Client: What are the two sequences?

Consultant: The target is a DUF423 domain-containing protein from Alphaproteobacteria: MMPNNPWLVVASISGLLAVGAGAYGAHGLTTEDSFQDAFKAGGQYHMWHSLALLAVALFTEQRRNTRAAKWGHLAGGLFLAGIVLFSGTMYSLGISGELLVPGAAPVGGVALMAGWAALAFAATRKD

The starting binder is a nanobody: QVQLVESGGGLVQPGRSLRLSCAASGYSIKNYILAWYRQAPGKQRELVASILDPANTKYADSVKGRFTISRDNGKNTVYLQMNSLKPEDTAVYYCNVGRLPYWGQGTQVTVSS

Modelled complex:
Amino acid sequence: MMPNNPWLVVASISGLLAVGAGAYGAHGLTTEDSFQDAFKAGGQYHMWHSLALLAVALFTEQRRNTRAAKWGHLAGGLFLAGIVLFSGTMYSLGISGELLVPGAAPVGGVALMAGWAALAFAATRKD
Amino acid sequence: QVQLVESGGGLVQPGRSLRLSCAASGYSIKNYILAWYRQAPGKQRELVASILDPANTKYADSVKGRFTISRDNGKNTVYLQMNSLKPEDTAVYYCNVGRLPYWGQGTQVTVSS
Repeated sequence: MMPNNPWLVVASISGLLAVGAGAYGAHGLTTEDSFQDAFKAGGQYHMWHSLALLAVALFTEQRRNTRAAKWGHLAGGLFLAGIVLFSGTMYSLGISGELLVPGAAPVGGVALMAGWAALAFAATRKD
Repeated sequence: QVQLVESGGGLVQPGRSLRLSCAASGYSIKNYILAWYRQAPGKQRELVASILDPANTKYADSVKGRFTISRDNGKNTVYLQMNSLKPEDTAVYYCNVGRLPYWGQGTQVTVSS
């Protein structure tokens, strides 16, 4: 039996970090250039999918001990992986101008899309 | 040794074109945002154009529609096609890779009658 909801903790921390990143982008990266544009995109996707993780937390709690919840947990994992790969890459581009891991952003983007597909599928399940 | 060598500048009349090149050596430009900057006498260095790939470019408002930045990763080189040049474009042009602190000598562009 789980005493707390791990997705709620993850979503909350992710949201906190996204707000912090946004503040840094606004105050630490003040030059209007491609570096700042990349950082802002990273921050937008980071917060959007932090909210998606929050939705996963609520969905999986509401549907505890069902097969629908299993698909919700998959969506959560995909959203988290997508945040790390996509937003992490965009933050790296914004700060250093370098793609530290080539291909990470597209893979992260696919993971994010797959996460939404998994959540949509989970929502169609009765059990 | 990391080096950047800008070339292609010169003296031209208003309305003419120049194509600048910047060859990098000592490291690969492949995974970096590339940029052209310029510095006119008595002014601060300013961004002219930047590129990650052909779908992700940015230009200063003063050069939009006239300048085109491009890259050739195989030649480790970034280019700036400058069309419809104006006297206000007179400056020393520099290239830069990411946020790395390496700068070349630059190439002088002078647009004058």

Numbering is sequential along each chain, with no antibody scheme. All structures, and all verdicts on whether binding rises, falls or holds, are computed rather than measured.

Client: Where is the site?

Consultant: It spans two target stretches, Leu29 to Asp37 and Leu93 to Pro102, each part helix and part loop. Every round mutates the template, meaning the best binder so far.

Client: What does Gly98Lys do in round one?

Consultant: Gly98, in CDR3, only grazes target Phe35, Ser96 and Gly97. The mutation is strongly disfavored by the calculation, and no reliable pose emerges. There may be too little room for lysine.

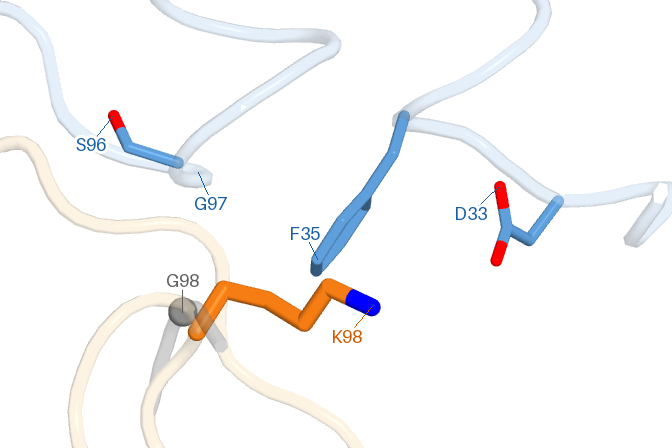
Gly98Lys overlaid on the template pose near target Phe35, Ser96 and Gly97, with the old side chain gray, the new orange and target residues blue. The close-ups each come from a single predicted structure, whose polar contacts are dashed; the discussion ignores those that don't recur across predictions.

Client: And Ile33Phe with Ser50Gly?

Consultant: Ile33, in CDR1, packs against target Ser34, Phe35 and Leu93 and bonds backbone to backbone with target Gly97. Ser50, in CDR2, hydrogen-bonds to target Ser34. The calculation heavily disfavors the pair, leaving the placement uncertain. Either a bulky ring or a missing hydroxyl could be responsible.

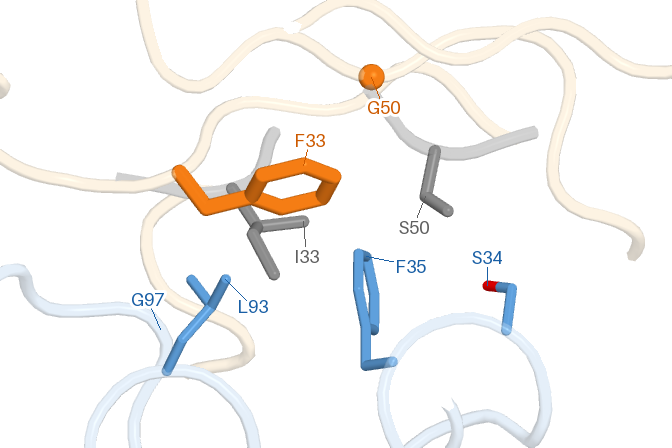
Ile33Phe and Ser50Gly beside target Ser34, Phe35, Leu93 and Gly97.

Client: What about Asn31Asp?

Consultant: Asn31, in CDR1, rests against target Leu99, and their backbones share a hydrogen bond. This too is strongly disfavored, with no dependable pose. Aspartate has nearly the same shape, so the likely problem is negative charge beside a leucine and near target Glu98.

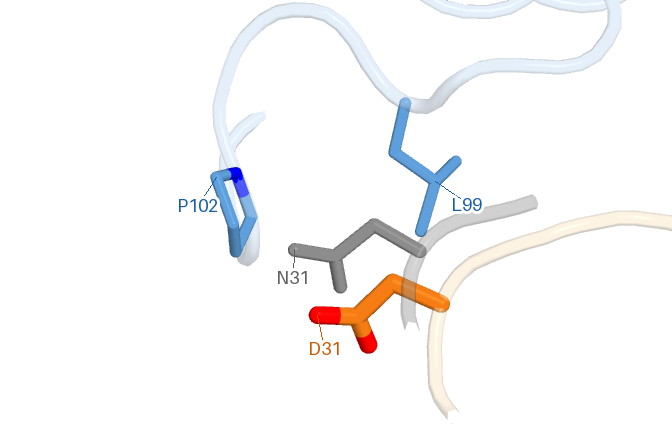
Asn31Asp beside target Leu99 and Pro102.

Client: How does Tyr32Phe fare?

Consultant: Tyr32, in CDR1, packs against target Glu98 and hydrogen-bonds to it. The calculation favors the mutation, making this the template. Phe32 keeps the packing without the bond, while binder Ile33 loses its packing on target Ser34. The hydroxyl seems dispensable, but the contacts don't explain the gain.

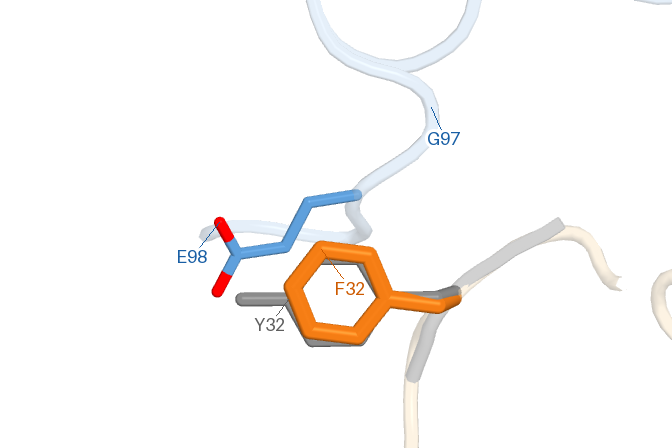
Tyr32Phe beside target Gly97 and Glu98.

Client: Round five restores tyrosine with Phe32Tyr and adds Thr57Pro. What happens?

Consultant: Phe32 lies against target Glu98, and Thr57, in CDR2, has no lasting target contact. The pair is favored and carried forward. Tyr32 packs on Glu98, and Pro57 makes no steady contact either. Binder Ile33 gains packing on target Ser34 and Gly97, as does framework Leu47 on target Asp33. Binder Tyr37, Leu52 and Lys58 lose contacts with target Glu32, Leu99 and Ser34, respectively. Only Pro57 now differs from the start, so it accounts for the net gain, perhaps by stiffening the backbone.

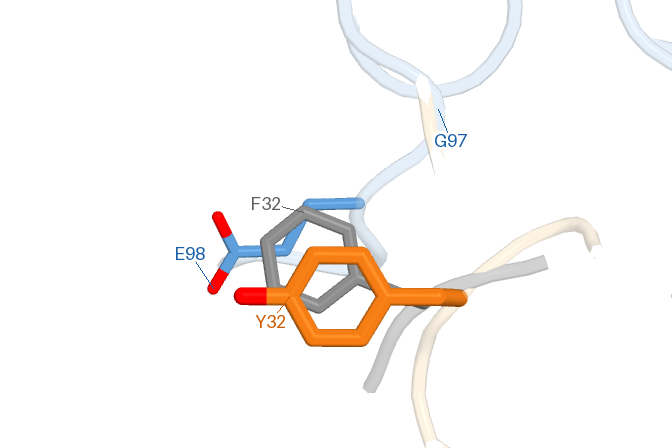
Phe32Tyr beside target Gly97 and Glu98.

Client: What comes of Gly98Trp with Arg99Asp?

Consultant: Gly98 skims the target surface. Its CDR3 neighbor Arg99 packs on target Phe35 and hydrogen-bonds to the backbone of target Gly94, Ile95 and Ser96. The calculation disfavors this by a wide margin and settles on no pose. Tryptophan may crowd the interface, and aspartate cannot donate side-chain hydrogen bonds to carbonyls, but the effects can't be separated.

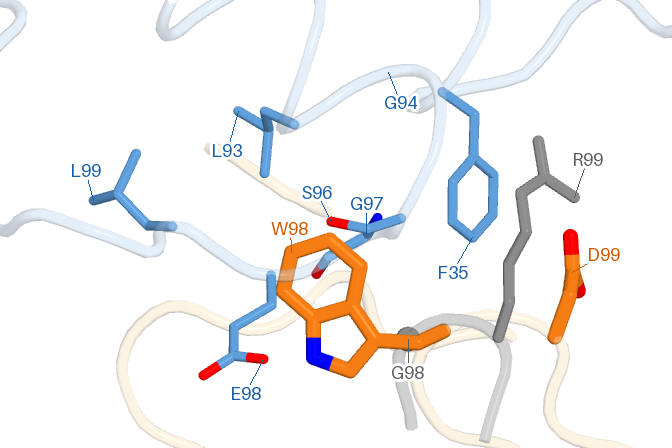
Gly98Trp and Arg99Asp overlaid on the template pose near target Phe35, Gly94, Ser96 and Gly97.

Client: And Ile33Thr with Leu52Phe?

Consultant: Ile33 nestles among target Ser34, Phe35, Leu93 and Gly97, while Leu52, in CDR2, just brushes target Ser34 and Leu93. Together the mutations are strongly disfavored, without a credible pose. Threonine may be too small and polar for that hydrophobic patch, though this round alone cannot assign blame.

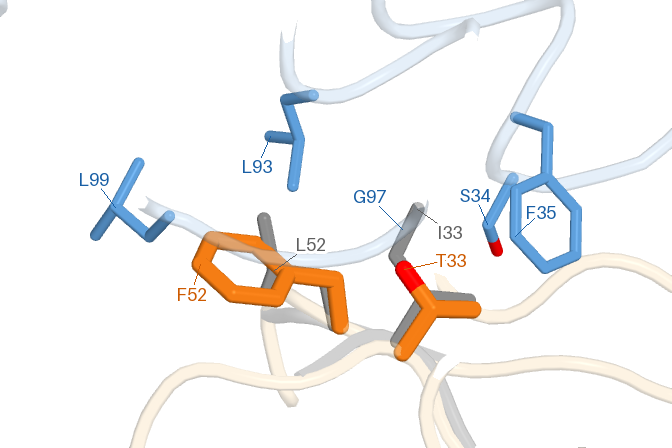
Ile33Thr and Leu52Phe overlaid on the template pose near target Ser34, Phe35, Leu93 and Leu99.

Client: How about Tyr32Leu with Arg99Lys?

Consultant: Tyr32 leans on target Glu98, and Arg99 engages target Phe35 and the nearby backbone. The calculation sharply disfavors the combination, and the pose becomes unreliable. Lysine keeps the charge but lacks arginine's flat, multiply bonding guanidinium group. Losing the ring at binder position 32 may also matter.

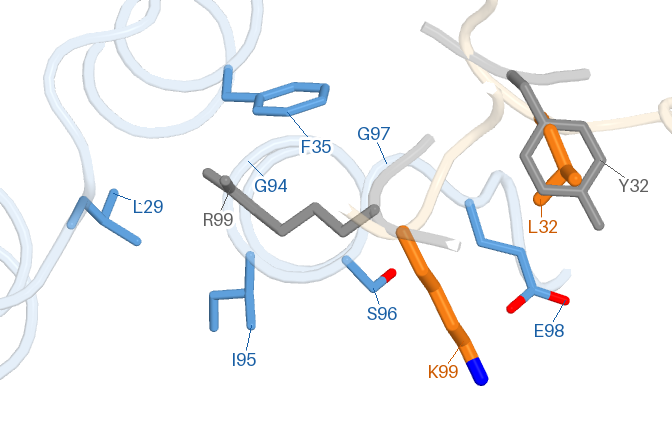
Tyr32Leu and Arg99Lys beside target Phe35, Gly94, Ile95 and Glu98.

Client: Round nine brings Ile51Ser and Lys58Asn. What do they change?

Consultant: Both are in CDR2. Ile51 hydrogen-bonds through its backbone to target Ser34, and Lys58 packs against target Asp33 and Asp37, forming a salt bridge with the latter. This variant is heavily disfavored and has no trustworthy pose. Asparagine gives up the charge pairing, and serine may weaken the loop's support. Either could suffice.

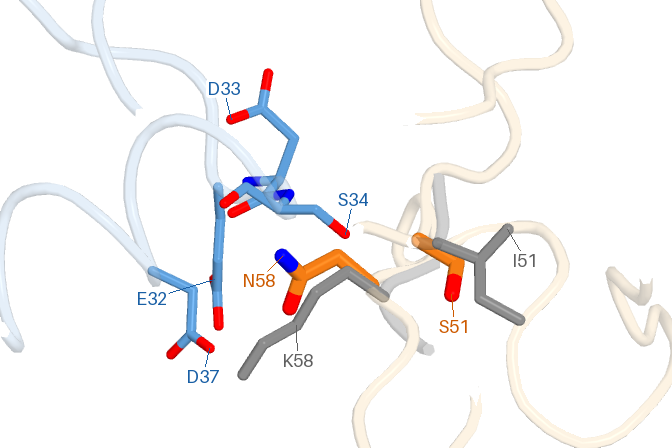
Ile51Ser and Lys58Asn overlaid on the template pose near target Asp33, Ser34 and Asp37.

Client: What about Ser28Thr?

Consultant: Ser28, in CDR1, has no steady contact with the target. The calculation is essentially indifferent, so the template stays. Thr28 makes none either, which probably explains why an extra methyl matters so little.

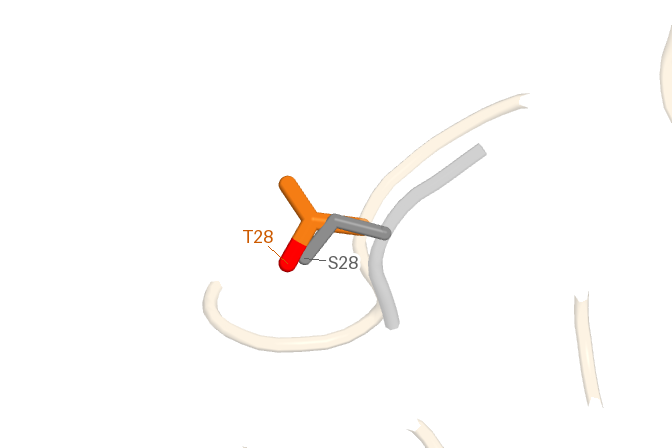
Ser28Thr, with no target residue close enough to be drawn.

Client: And Tyr32Asp?

Consultant: This replaces the ring lying against target Glu98. It is strongly disfavored by the calculation, with no convincing placement. A short acidic side chain would plausibly both lose the packing and repel the glutamate.

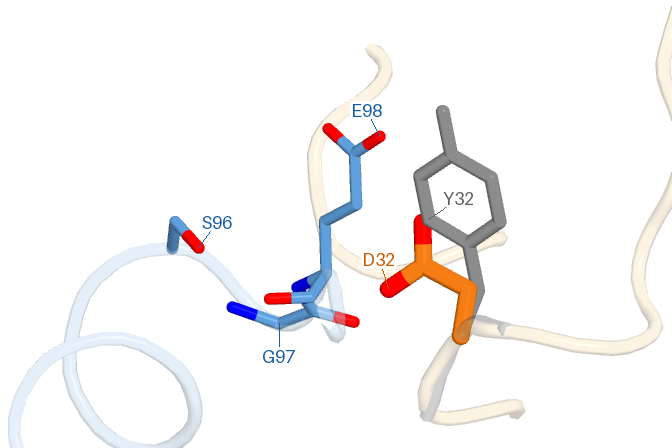
Tyr32Asp overlaid on the template pose near target Ser96, Gly97 and Glu98.

Client: What about the opposite charge, Tyr32Lys?

Consultant: Again the ring on target Glu98 goes. The mutation is disfavored, though less severely, and is not kept. Lys32 packs on Glu98 and forms a salt bridge with it, but binder Ile33 loses its packing on target Gly97, and binder Arg99 its backbone bond with target Ser96. Those losses may outweigh the new charge pair.

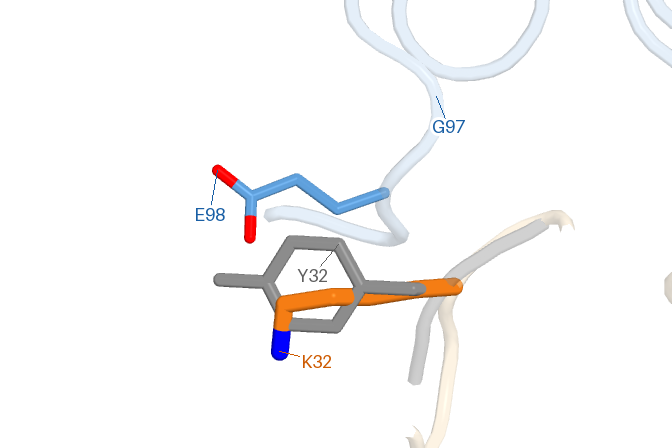
Tyr32Lys beside target Gly97 and Glu98.

Client: How do Ile33Glu and Leu52Met fare?

Consultant: Ile33 sits against target Phe35 and Leu93, and Leu52 lightly touches the same leucine. The calculation strongly disfavors the pair and offers no reliable pose. Burying a charge among hydrophobic residues is the likelier cause, though methionine's share is unknown.

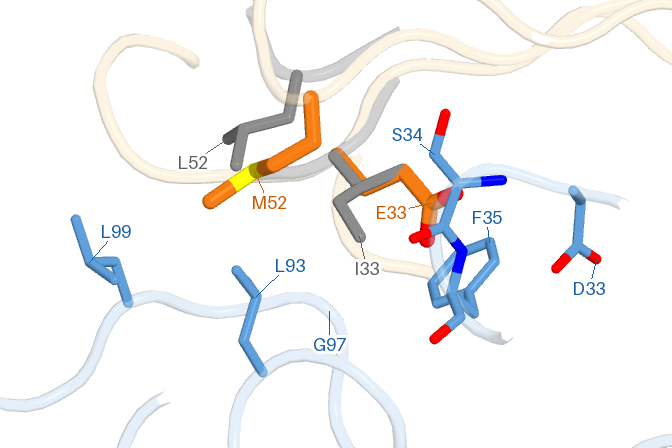
Ile33Glu and Leu52Met overlaid on the template pose near target Ser34, Phe35, Leu93 and Leu99.

Client: And Arg99Leu alone?

Consultant: Arg99 combines packing on target Phe35 with bonds to the backbone of target Gly94, Ile95 and Ser96. Replacing it is heavily disfavored, and no pose is dependable. Leucine's side chain cannot hydrogen-bond, so this single mutation suggests that hydrophobic bulk is no substitute for arginine's reach and polar tip.

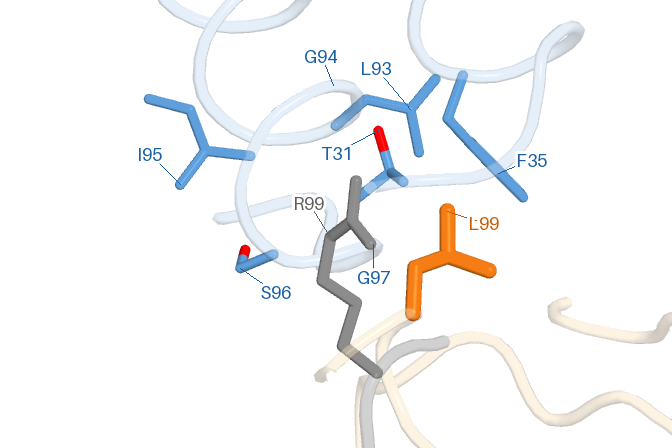
Arg99Leu beside target Phe35, Gly94, Ile95 and Ser96.

Client: Round fifteen combines Tyr32Lys and Leu52Phe. What is the result?

Consultant: In the template, Tyr32 packs on target Glu98, while Leu52 makes only glancing contact with target Ser34 and Leu93. The pair is favored by the calculation and becomes the template. Lys32 packs and forms a salt bridge with Glu98, and Phe52 packs on target Leu93 and Leu99. Since Tyr32Lys alone is disfavored, Phe52 makes the difference here, probably by spanning both leucines. That also casts suspicion on Ile33Thr in round seven. Whether Lys32 beats tyrosine alongside Phe52 is untested.

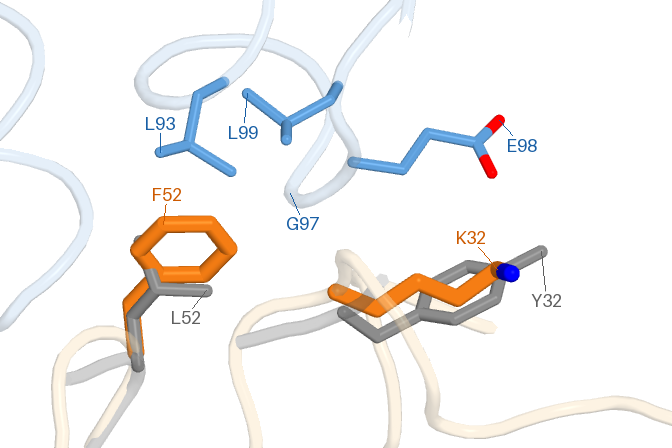
Tyr32Lys and Leu52Phe beside target Leu93, Glu98 and Leu99.

Client: And Phe52Leu with Arg99Ser?

Consultant: Phe52 covers the two target leucines. Arg99 packs on target Phe35 and Ser96 and bonds to the backbone of target Gly94 and Ile95. The calculation strongly disfavors this variant, and its placement is uncertain. It differs only by Ser99 from the round twelve variant, which holds a pose, so serine is implicated, presumably because it is too short.

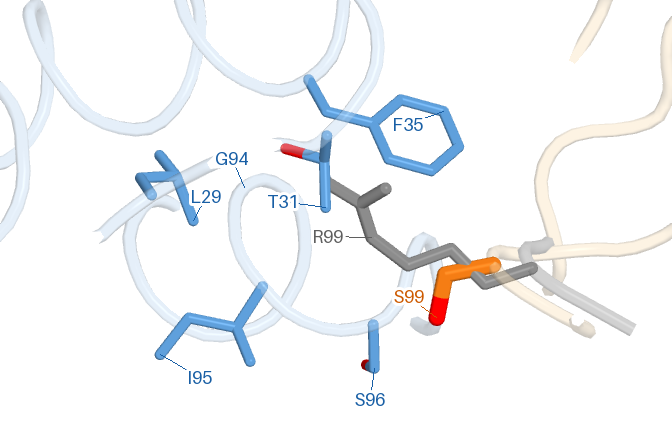
Arg99Ser beside target Phe35, Gly94, Ile95 and Ser96.

Client: Which design is best overall?

Consultant: The round fifteen design, carrying Tyr32Lys, Leu52Phe and Thr57Pro: QVQLVESGGGLVQPGRSLRLSCAASGYSIKNKILAWYRQAPGKQRELVASIFDPANPKYADSVKGRFTISRDNGKNTVYLQMNSLKPEDTAVYYCNVGRLPYWGQGTQVTVSS

The calculation strongly favors it over the start, although its predicted interface is only moderately confident.

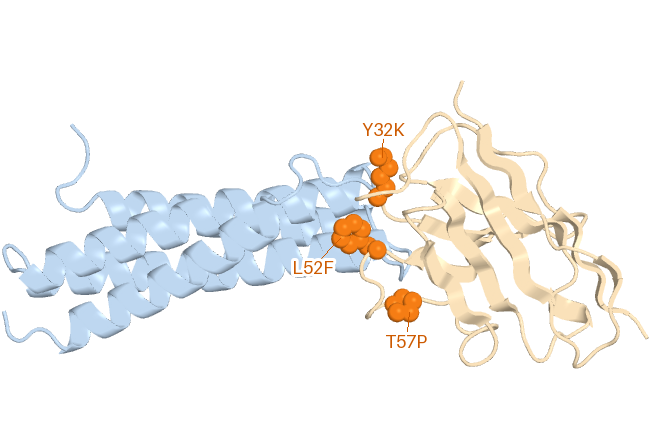
The final complex, with the target pale blue, the binder pale orange and side chains that differ from the start as orange spheres.

Client: So what does this target want from a binder?

Consultant: The predictions favor arginine at binder position 99, reaching the target backbone at Gly94 and Ile95. They favor Ile33 against target Phe35 and Leu93, although its replacements all come with a second mutation, and Phe52 across target Leu93 and Leu99. Binder position 32 accepts an aromatic ring against target Glu98, or lysine when Phe52 is present. Pro57 appears to help indirectly.

Around that core, the favored design keeps neutral Asn31 on target Leu99, Ser50 and the Ile51 backbone bonded to target Ser34, and Asn56 and Lys58 engaging target Asp37. The predictions argue against aspartate at binder positions 31 and 32, long or bulky side chains in place of binder Gly98, and trading away Arg99.